Researcher: The target is a type II toxin-antitoxin system RelE/ParE family toxin: MIKSFADRRTSAMFQGKTPKGTPADLVARTQRKLVMIDQATQLDDLRVPPSNSLEALKGDRSSQHSIRVNDQWRICFVWQDGDAHDVEFCDYH

The starting binder is a nanobody, numbered sequentially along its chain: QVQLQESGGGLVQAGGSLRLSCATSTHTFRLFDFAWFRQAPGKEREFVAVLSYDGSRADYANSVKNRFTISRDNAKNTVYLQMNSLKPEDTAVYYCAAALYSNPATGIFNIINWGQGTQVTVSS

Backbone model:
Amino acid sequence: MIKSFADRRTSAMFQGKTPKGTPADLVARTQRKLVMIDQATQLDDLRVPPSNSLEALKGDRSSQHSIRVNDQWRICFVWQDGDAHDVEFCDYH
Amino acid sequence: QVQLQESGGGLVQAGGSLRLSCATSTHTFRLFDFAWFRQAPGKEREFVAVLSYDGSRADYANSVKNRFTISRDNAKNTVYLQMNSLKPEDTAVYYCAAALYSNPATGIFNIINWGQGTQVTVSS
């Protein structure tokens, strides 16, 4: 379940809003991925579909995981005790 | 939360037709793939048909191909299964399912909820 967002843009997309400068098709894809994160009860649930490319992040984000939205964008989050925290739509290519 | 309710089941003679409906209660209806599964007595629940969230992909089990058609009405938040040329082997409880991912070729589905089921009985 999503417990918190890192920014207002990510929260707005989860609510189905279109942030300024974000293509509507990207918002729709991101919202589906955010719903997947919200429905997950364990981290491994997010390995399906494989195109999520679930990844443990390194460096400055070593406490985080990500799933892909497309070749340019990811959703990054901290997974703790069955919940997602600090969920963030990230440009991470 | 996605709530699903099937209707339209019943008794029909072989060669007949039925249309099943699956009504949903969610404003997020357009975000889900929808599938029909069926379960005959003593058998495992089996895939029947799936329609992608954007309507671009429809897939069918080989046993129902060209006889059954899945469709959706986004204005009514309703999914349909048109079943033609019914056979006794189509007798089962039919379940509607909402999914965030569906791949019938691999059998991998991310189903978030099921309906209660509706009985279809095809007499010879």

Where do they meet?

Modeller: On a helical stretch of the target, from Ala28 to Gln39, and the loop around Pro49. Target Arg32 forms a salt bridge with binder Asp33, lies against Tyr53, and hydrogen-bonds to the backbones of Leu31 and Leu100. Binder Leu31 also rests on target Gln31, Leu100 on Val35 and Met36, and Tyr101 on Pro49. All structures and binding changes here come from a computational model that scores predicted interfaces, not from measurement. Each mutant is compared with the template, the best design so far.

Researcher: What happens with p.Phe32His in CDR1 and p.Tyr53Lys in CDR2?

Modeller: The mutant ranks far worse, with no reliable binding pose. Binder Phe32 only grazes target Arg32, whereas Tyr53 lies against it. Lysine there may repel the arginine, though histidine could share the blame.

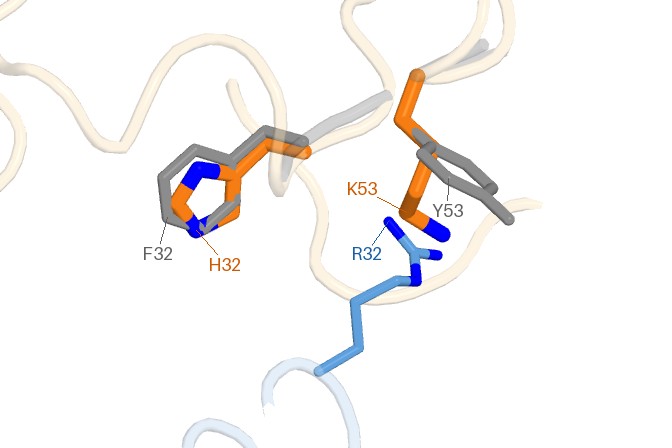
The p.Tyr53Lys and p.Phe32His mutant laid onto the template's pose near target Arg32, with old side chains gray, new ones orange and target residues blue. Throughout, dashed lines are the polar contacts of just the one model drawn; only those that persist from model to model count as bonds in the text.

Researcher: And p.Leu31Ile, with p.Ile112Pro in CDR3?

Modeller: They are predicted to be tolerated, leaving the template unchanged. Ile31 keeps leucine's contacts and adds packing on target Arg32 and Val35, while Pro112 settles against Gln39, which isoleucine only brushes. The added contacts bring no evident gain.

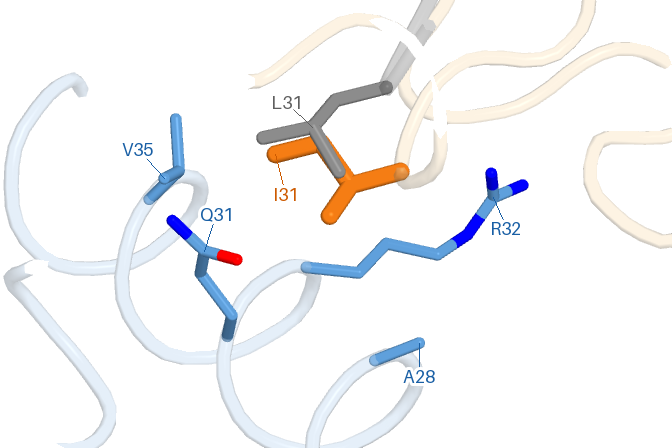
Binder p.Leu31Ile with target Ala28, Gln31, Arg32 and Val35.

Researcher: How about p.Leu100Val and p.Ile108Thr, both in CDR3?

Modeller: The mutant ranks about level, so the template stands. Valine, smaller but still hydrophobic, keeps the backbone bond to target Arg32 and the packing on Val35 and Met36. Thr108, like isoleucine, only skims target Val48.

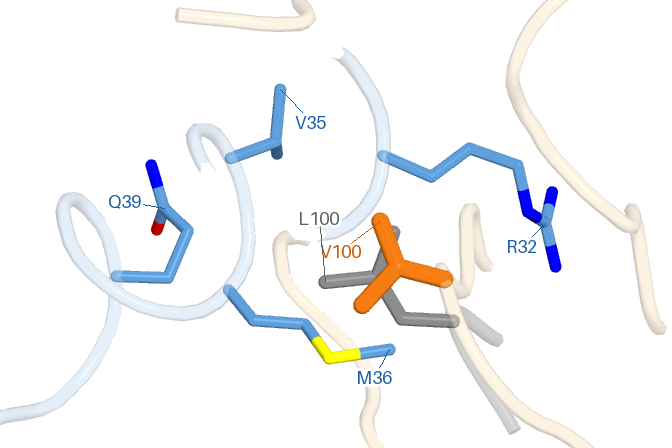
Binder p.Leu100Val with target Arg32, Val35, Met36 and Gln39.

Researcher: What do p.Leu100Asp and p.Tyr101Ser do?

Modeller: They are predicted to diminish binding sharply, and no dependable pose emerges. Aspartate would put a charge against the nonpolar Val35 and Met36 of the target, and serine lacks the ring that covers Pro49. Either could be responsible.

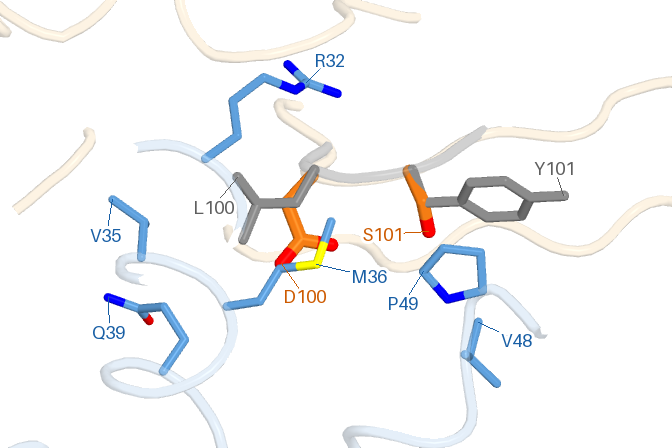
The p.Leu100Asp and p.Tyr101Ser mutant laid onto the template's pose near target Arg32, Val35, Met36 and Pro49.

Researcher: Suppose we combine p.Leu31Glu with p.Tyr101Leu?

Modeller: That is far inferior by the score, and the model cannot place it with confidence. Glutamate replaces the hydrocarbon lying on target Gln31. Leucine keeps position 101 hydrophobic, but may be a poor substitute for a flat ring against target Pro49.

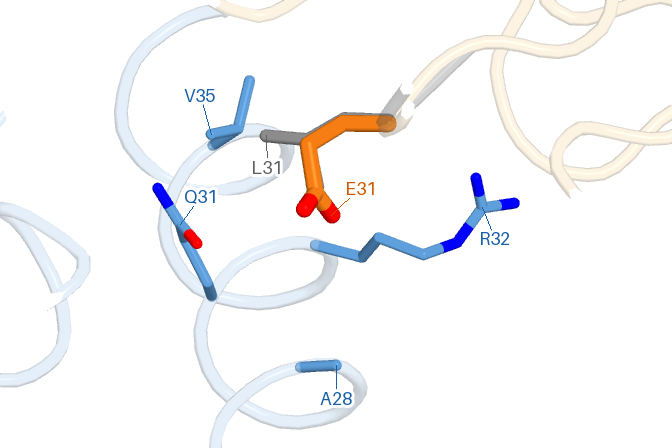
The mutant laid onto the template's pose, showing p.Leu31Glu with target Ala28, Gln31, Arg32 and Val35.

Researcher: What about p.Thr28Leu in CDR1 with p.Leu100Ile?

Modeller: This pair is predicted to boost binding, and the mutant becomes the template. Ile100 keeps leucine's contacts and also packs against target Arg32, so its branching may suit the helix surface. Binder residue 28 makes no lasting contact before or after, but its contribution can't be excluded.

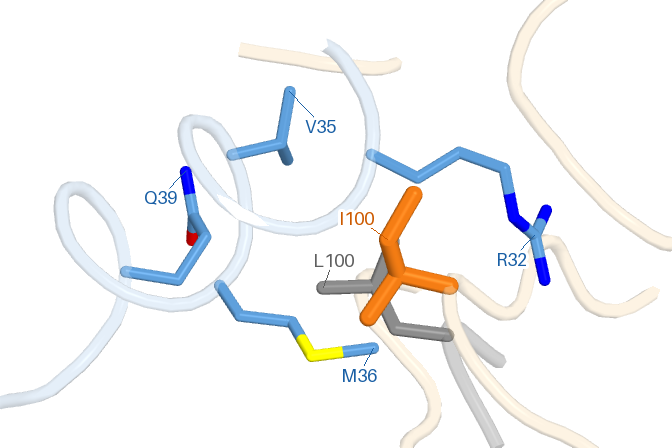
Binder p.Leu100Ile with target Arg32, Val35, Met36 and Gln39.

Researcher: How do p.Leu31Gln and p.Phe32Asn fare on that template?

Modeller: They rank much worse, without a trustworthy pose. In the template, Leu31 rests on target Gln31 and Arg32, and Phe32 grazes Arg32 and Val35. Two polar amides probably give up hydrophobic packing, at the interface or within CDR1.

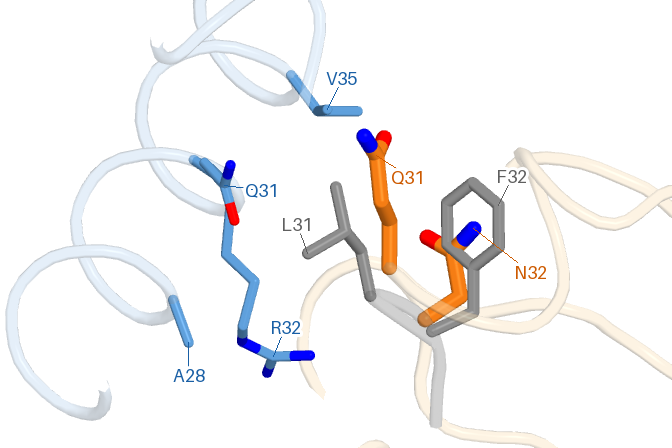
The p.Leu31Gln and p.Phe32Asn mutant laid onto the template's pose near target Ala28, Gln31, Arg32 and Val35.

Researcher: And p.Phe32Glu together with p.Tyr53Asn?

Modeller: They are predicted to be very damaging, and the pose becomes uncertain. Glutamate might seem a natural partner for target Arg32, but the mutant loses both neighbouring aromatic rings, including the tyrosine lying against it. Added negative charge apparently doesn't compensate.

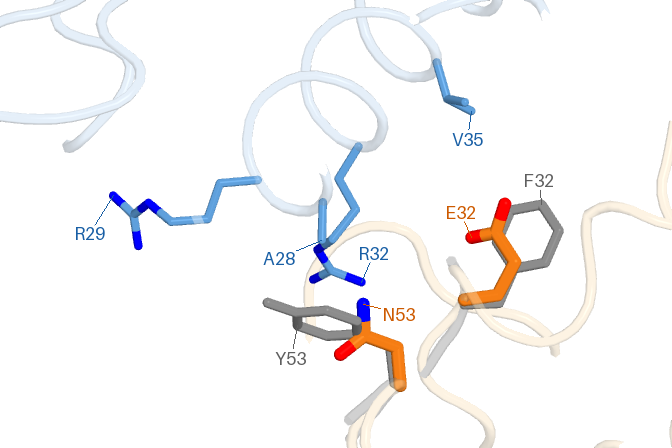
The p.Tyr53Asn and p.Phe32Glu mutant laid onto the template's pose near target Ala28, Arg29, Arg32 and Val35.

Researcher: What comes of p.His27Met and p.Phe32Tyr, both in CDR1?

Modeller: The ranking hardly moves, and the template stays. Neither residue at 27 holds a contact with the target. Tyr32 brushes target Arg32 and Val35 as phenylalanine does, suggesting that a hydroxyl is acceptable when the ring remains.

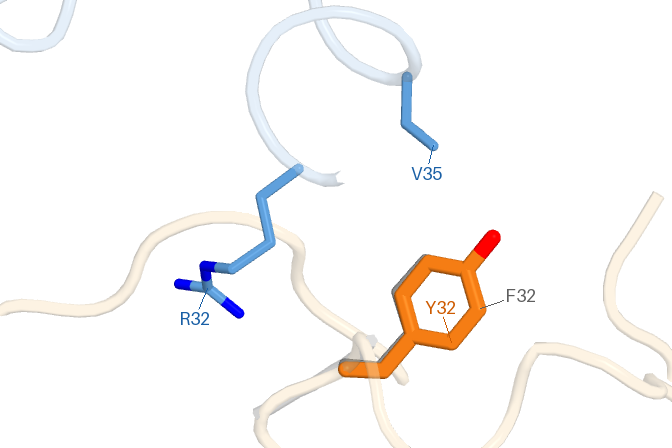
Binder p.Phe32Tyr with target Arg32 and Val35.

Researcher: What is the effect of p.Asp33Gln with p.Tyr53Trp?

Modeller: The mutant is greatly inferior by the score and has no convincing pose. Neutral glutamine cannot form aspartate's salt bridge to target Arg32. Tryptophan remains aromatic but may be too bulky beside that arginine; the two effects can't be separated.

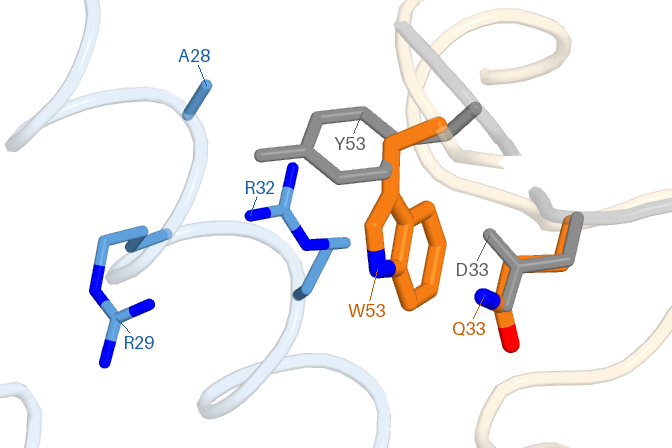
Binder p.Tyr53Trp and p.Asp33Gln with target Ala28, Arg29 and Arg32.

Researcher: And p.His27Met paired with p.Asn110Val in CDR3?

Modeller: This mutant ranks better and takes over as the template. Asn110 only skims target Met36, whereas Val110 packs against Val48, a hydrophobic match on the target's loop. Met27 still has no stable contact and belonged to a neutral pair earlier, so valine is the likelier cause, though it isn't tested alone.

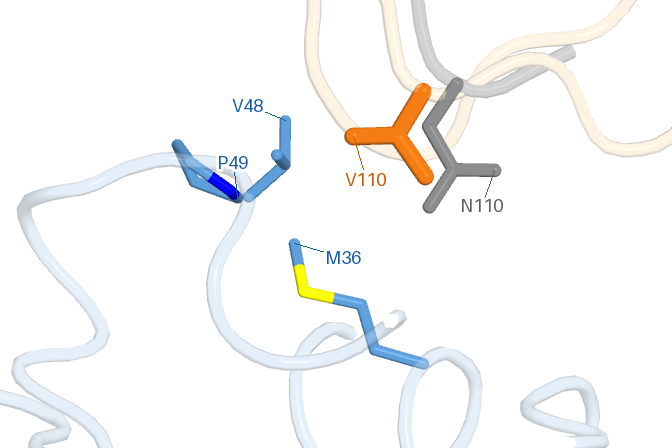
Binder p.Asn110Val with target Met36, Val48 and Pro49.

Researcher: What if p.Ile100Leu and p.Val110Asn restore those starting residues?

Modeller: Predicted binding diminishes greatly. Leu100 keeps its backbone bond and its contacts with target Val35 and Met36, but stops packing on Arg32. Asn110 leaves Val48 and again just brushes Met36. Leu28 and Met27 remain, so the result supports the joint value of Ile100 and Val110.

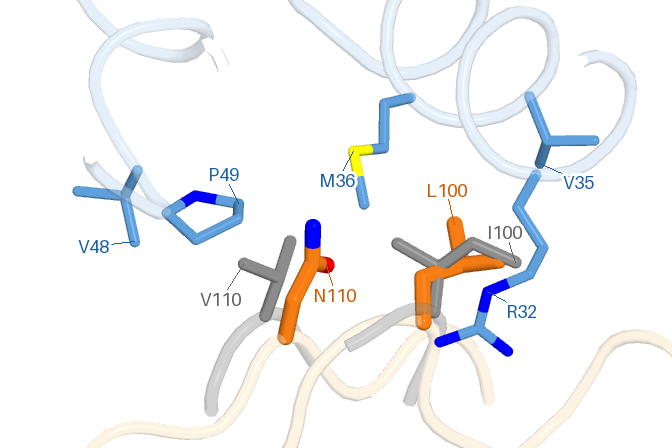
Binder p.Ile100Leu and p.Val110Asn with target Arg32, Val35, Met36, Val48 and Pro49.

Researcher: How does the model treat p.Phe32Gly and p.Asp33Gly?

Modeller: It ranks them far worse and finds no reliable pose. The salt bridging carboxylate facing target Arg32 is gone, as is the ring grazing Arg32 and Val35. Adjacent glycines may also loosen CDR1.

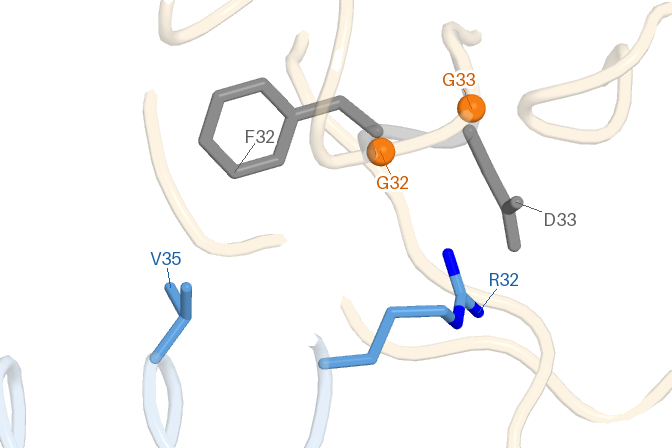
The p.Phe32Gly and p.Asp33Gly mutant laid onto the template's pose near target Arg32 and Val35.

Researcher: What about p.Phe32Glu with p.Ile100Thr?

Modeller: The combination is predicted to be severely damaging, with no dependable pose. Threonine branches like isoleucine but brings a hydroxyl toward target Val35 and Met36. Glutamate, replacing the ring near Val35, also appeared in an earlier poor mutant, so threonine need not be the cause.

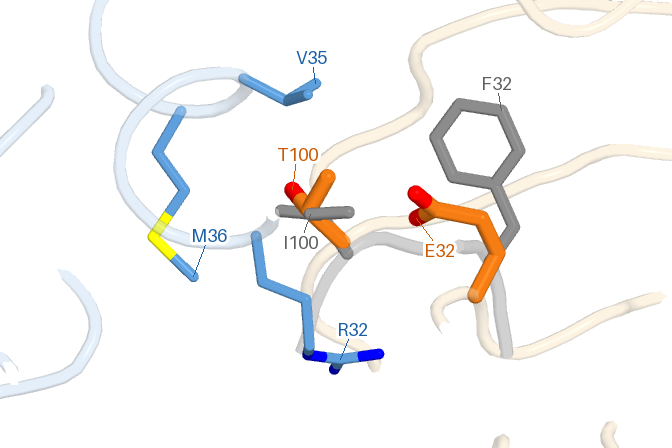
Binder p.Ile100Thr and p.Phe32Glu with target Arg32, Val35 and Met36.

Researcher: And p.Asp33Pro plus p.Tyr101Thr?

Modeller: By the score, that mutant is far inferior. Neither new residue keeps a steady contact, so the salt bridge to target Arg32 and the packing on Pro49 disappear. The binder shifts: Tyr53 leaves Arg32, and Ile100 loses its backbone bond and its contact with Val35. Binder Leu28 now meets Val35, and Phe32 meets both Arg32 and Val35, apparently without making up the loss.

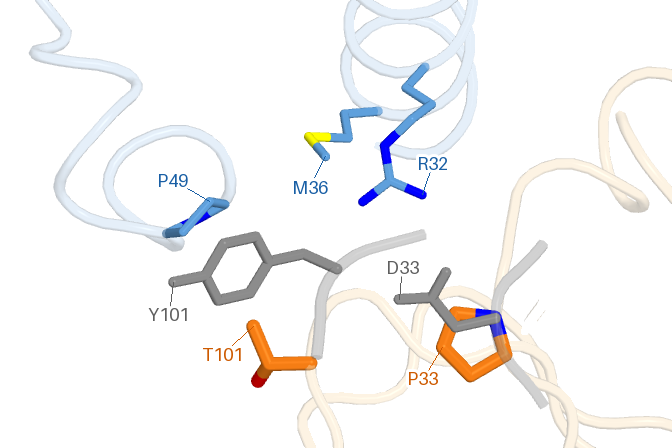
Binder p.Tyr101Thr and p.Asp33Pro with target Arg32, Met36 and Pro49.

Researcher: What do you get from p.Phe32Ile with p.Asn103Asp in CDR3?

Modeller: They are predicted to be advantageous, and this becomes the template. Ile32 only grazes target Arg32, losing phenylalanine's light touch on Val35, and residue 103 has no stable contact in either form. Binder Leu28, however, now packs on Val35. A smaller hydrophobic residue at 32 may let CDR1 settle differently, but the mutated residues' own contacts don't explain the gain.

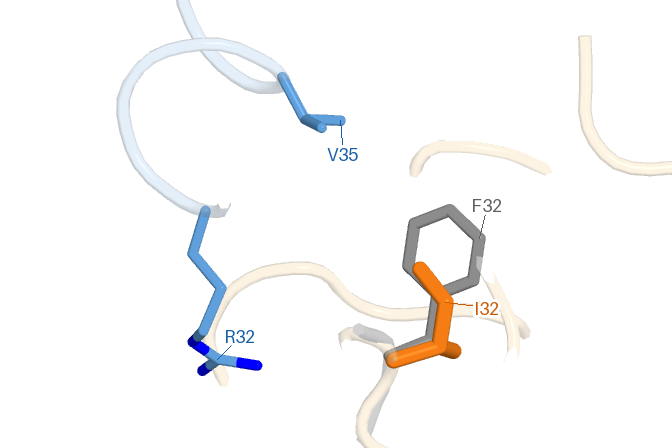
Binder p.Phe32Ile with target Arg32 and Val35.

Researcher: How do p.Leu31Val and p.Ile112Phe compare?

Modeller: They rank worse, despite a broader footprint. Val31 keeps leucine's contacts and adds target Ala28, Phe112 reaches Val35 as well as Gln39, and binder Leu28 gains target Phe14 and Gln31. These contacts don't account for the decline; touching more residues need not mean fitting better.

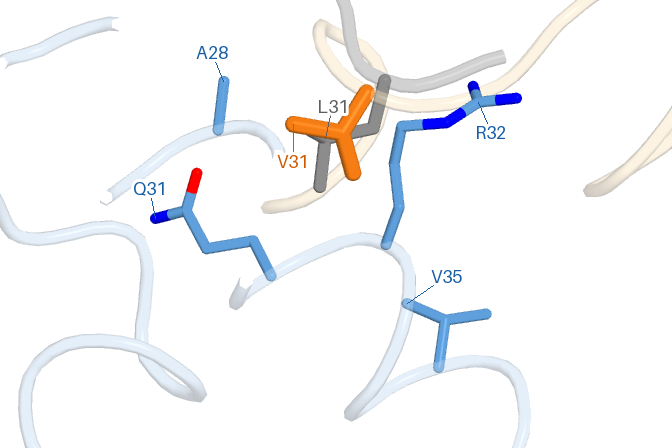
Binder p.Leu31Val with target Ala28, Gln31, Arg32 and Val35.

Researcher: And p.Tyr101Glu with p.Ile112Phe?

Modeller: That pair is predicted to diminish binding substantially. Tyr101 covers target Met36 and Pro49, while glutamate retains only Pro49. Phe112 stays on Gln39, and binder Leu31 trades packing on Arg32 for Val35. Replacing a ring with a charge on this nonpolar patch is plausibly costly, although Phe112 is common to both of these poorer mutants.

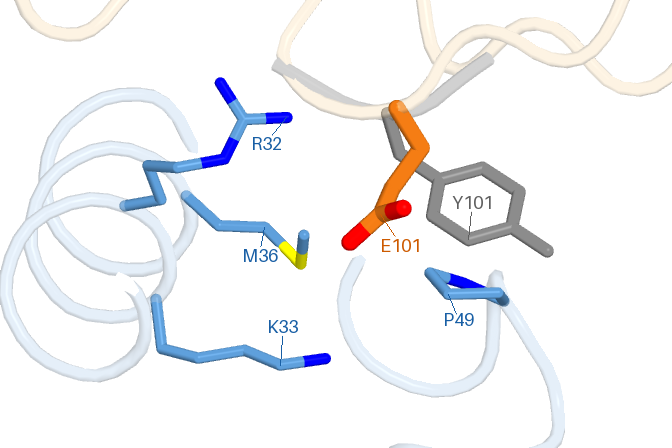
Binder p.Tyr101Glu with target Arg32, Lys33, Met36 and Pro49.

Researcher: Which design is best overall?

Modeller: The template carrying p.His27Met, p.Thr28Leu, p.Phe32Ile, p.Leu100Ile, p.Asn103Asp and p.Asn110Val. It ranks far better than the start, with moderate confidence in its predicted interface.

Its sequence is: QVQLQESGGGLVQAGGSLRLSCATSTMLFRLIDFAWFRQAPGKEREFVAVLSYDGSRADYANSVKNRFTISRDNAKNTVYLQMNSLKPEDTAVYYCAAAIYSDPATGIFVIINWGQGTQVTVSS

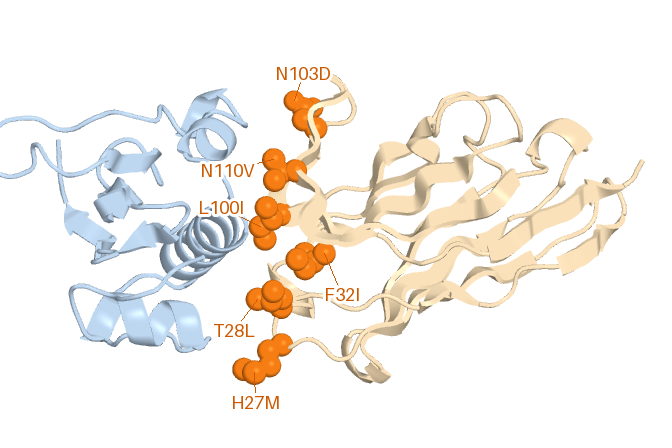
The whole final complex, with the target pale blue, the binder pale orange and side chains that differ from the start as orange spheres.

Researcher: So what does this target want from a binder?

Modeller: The predictions favor surrounding target Arg32 with a salt bridge from Asp33, the ring of Tyr53, and backbone hydrogen bonds from positions 31 and 100. Around that, they favor hydrophobic cover. On the target's helix, that means leucine or isoleucine at 31 against Gln31, Leu28 against Val35, Ile100 across Arg32, Val35 and Met36, and isoleucine or perhaps proline at 112 against Gln39. Toward the loop, Tyr101 spans Met36 and Pro49, Val110 meets Val48, and Ile108 meets Pro50. Binder position 32 makes little contact, yet seems to need a largely hydrophobic side chain, with isoleucine in the best design.

They disfavor replacing Asp33, Tyr53 or Tyr101, putting strongly polar or charged residues at 31, 32 or 100, glycine at 32, and possibly phenylalanine at 112. Because the mutations all come in pairs, these preferences for single positions remain inferences.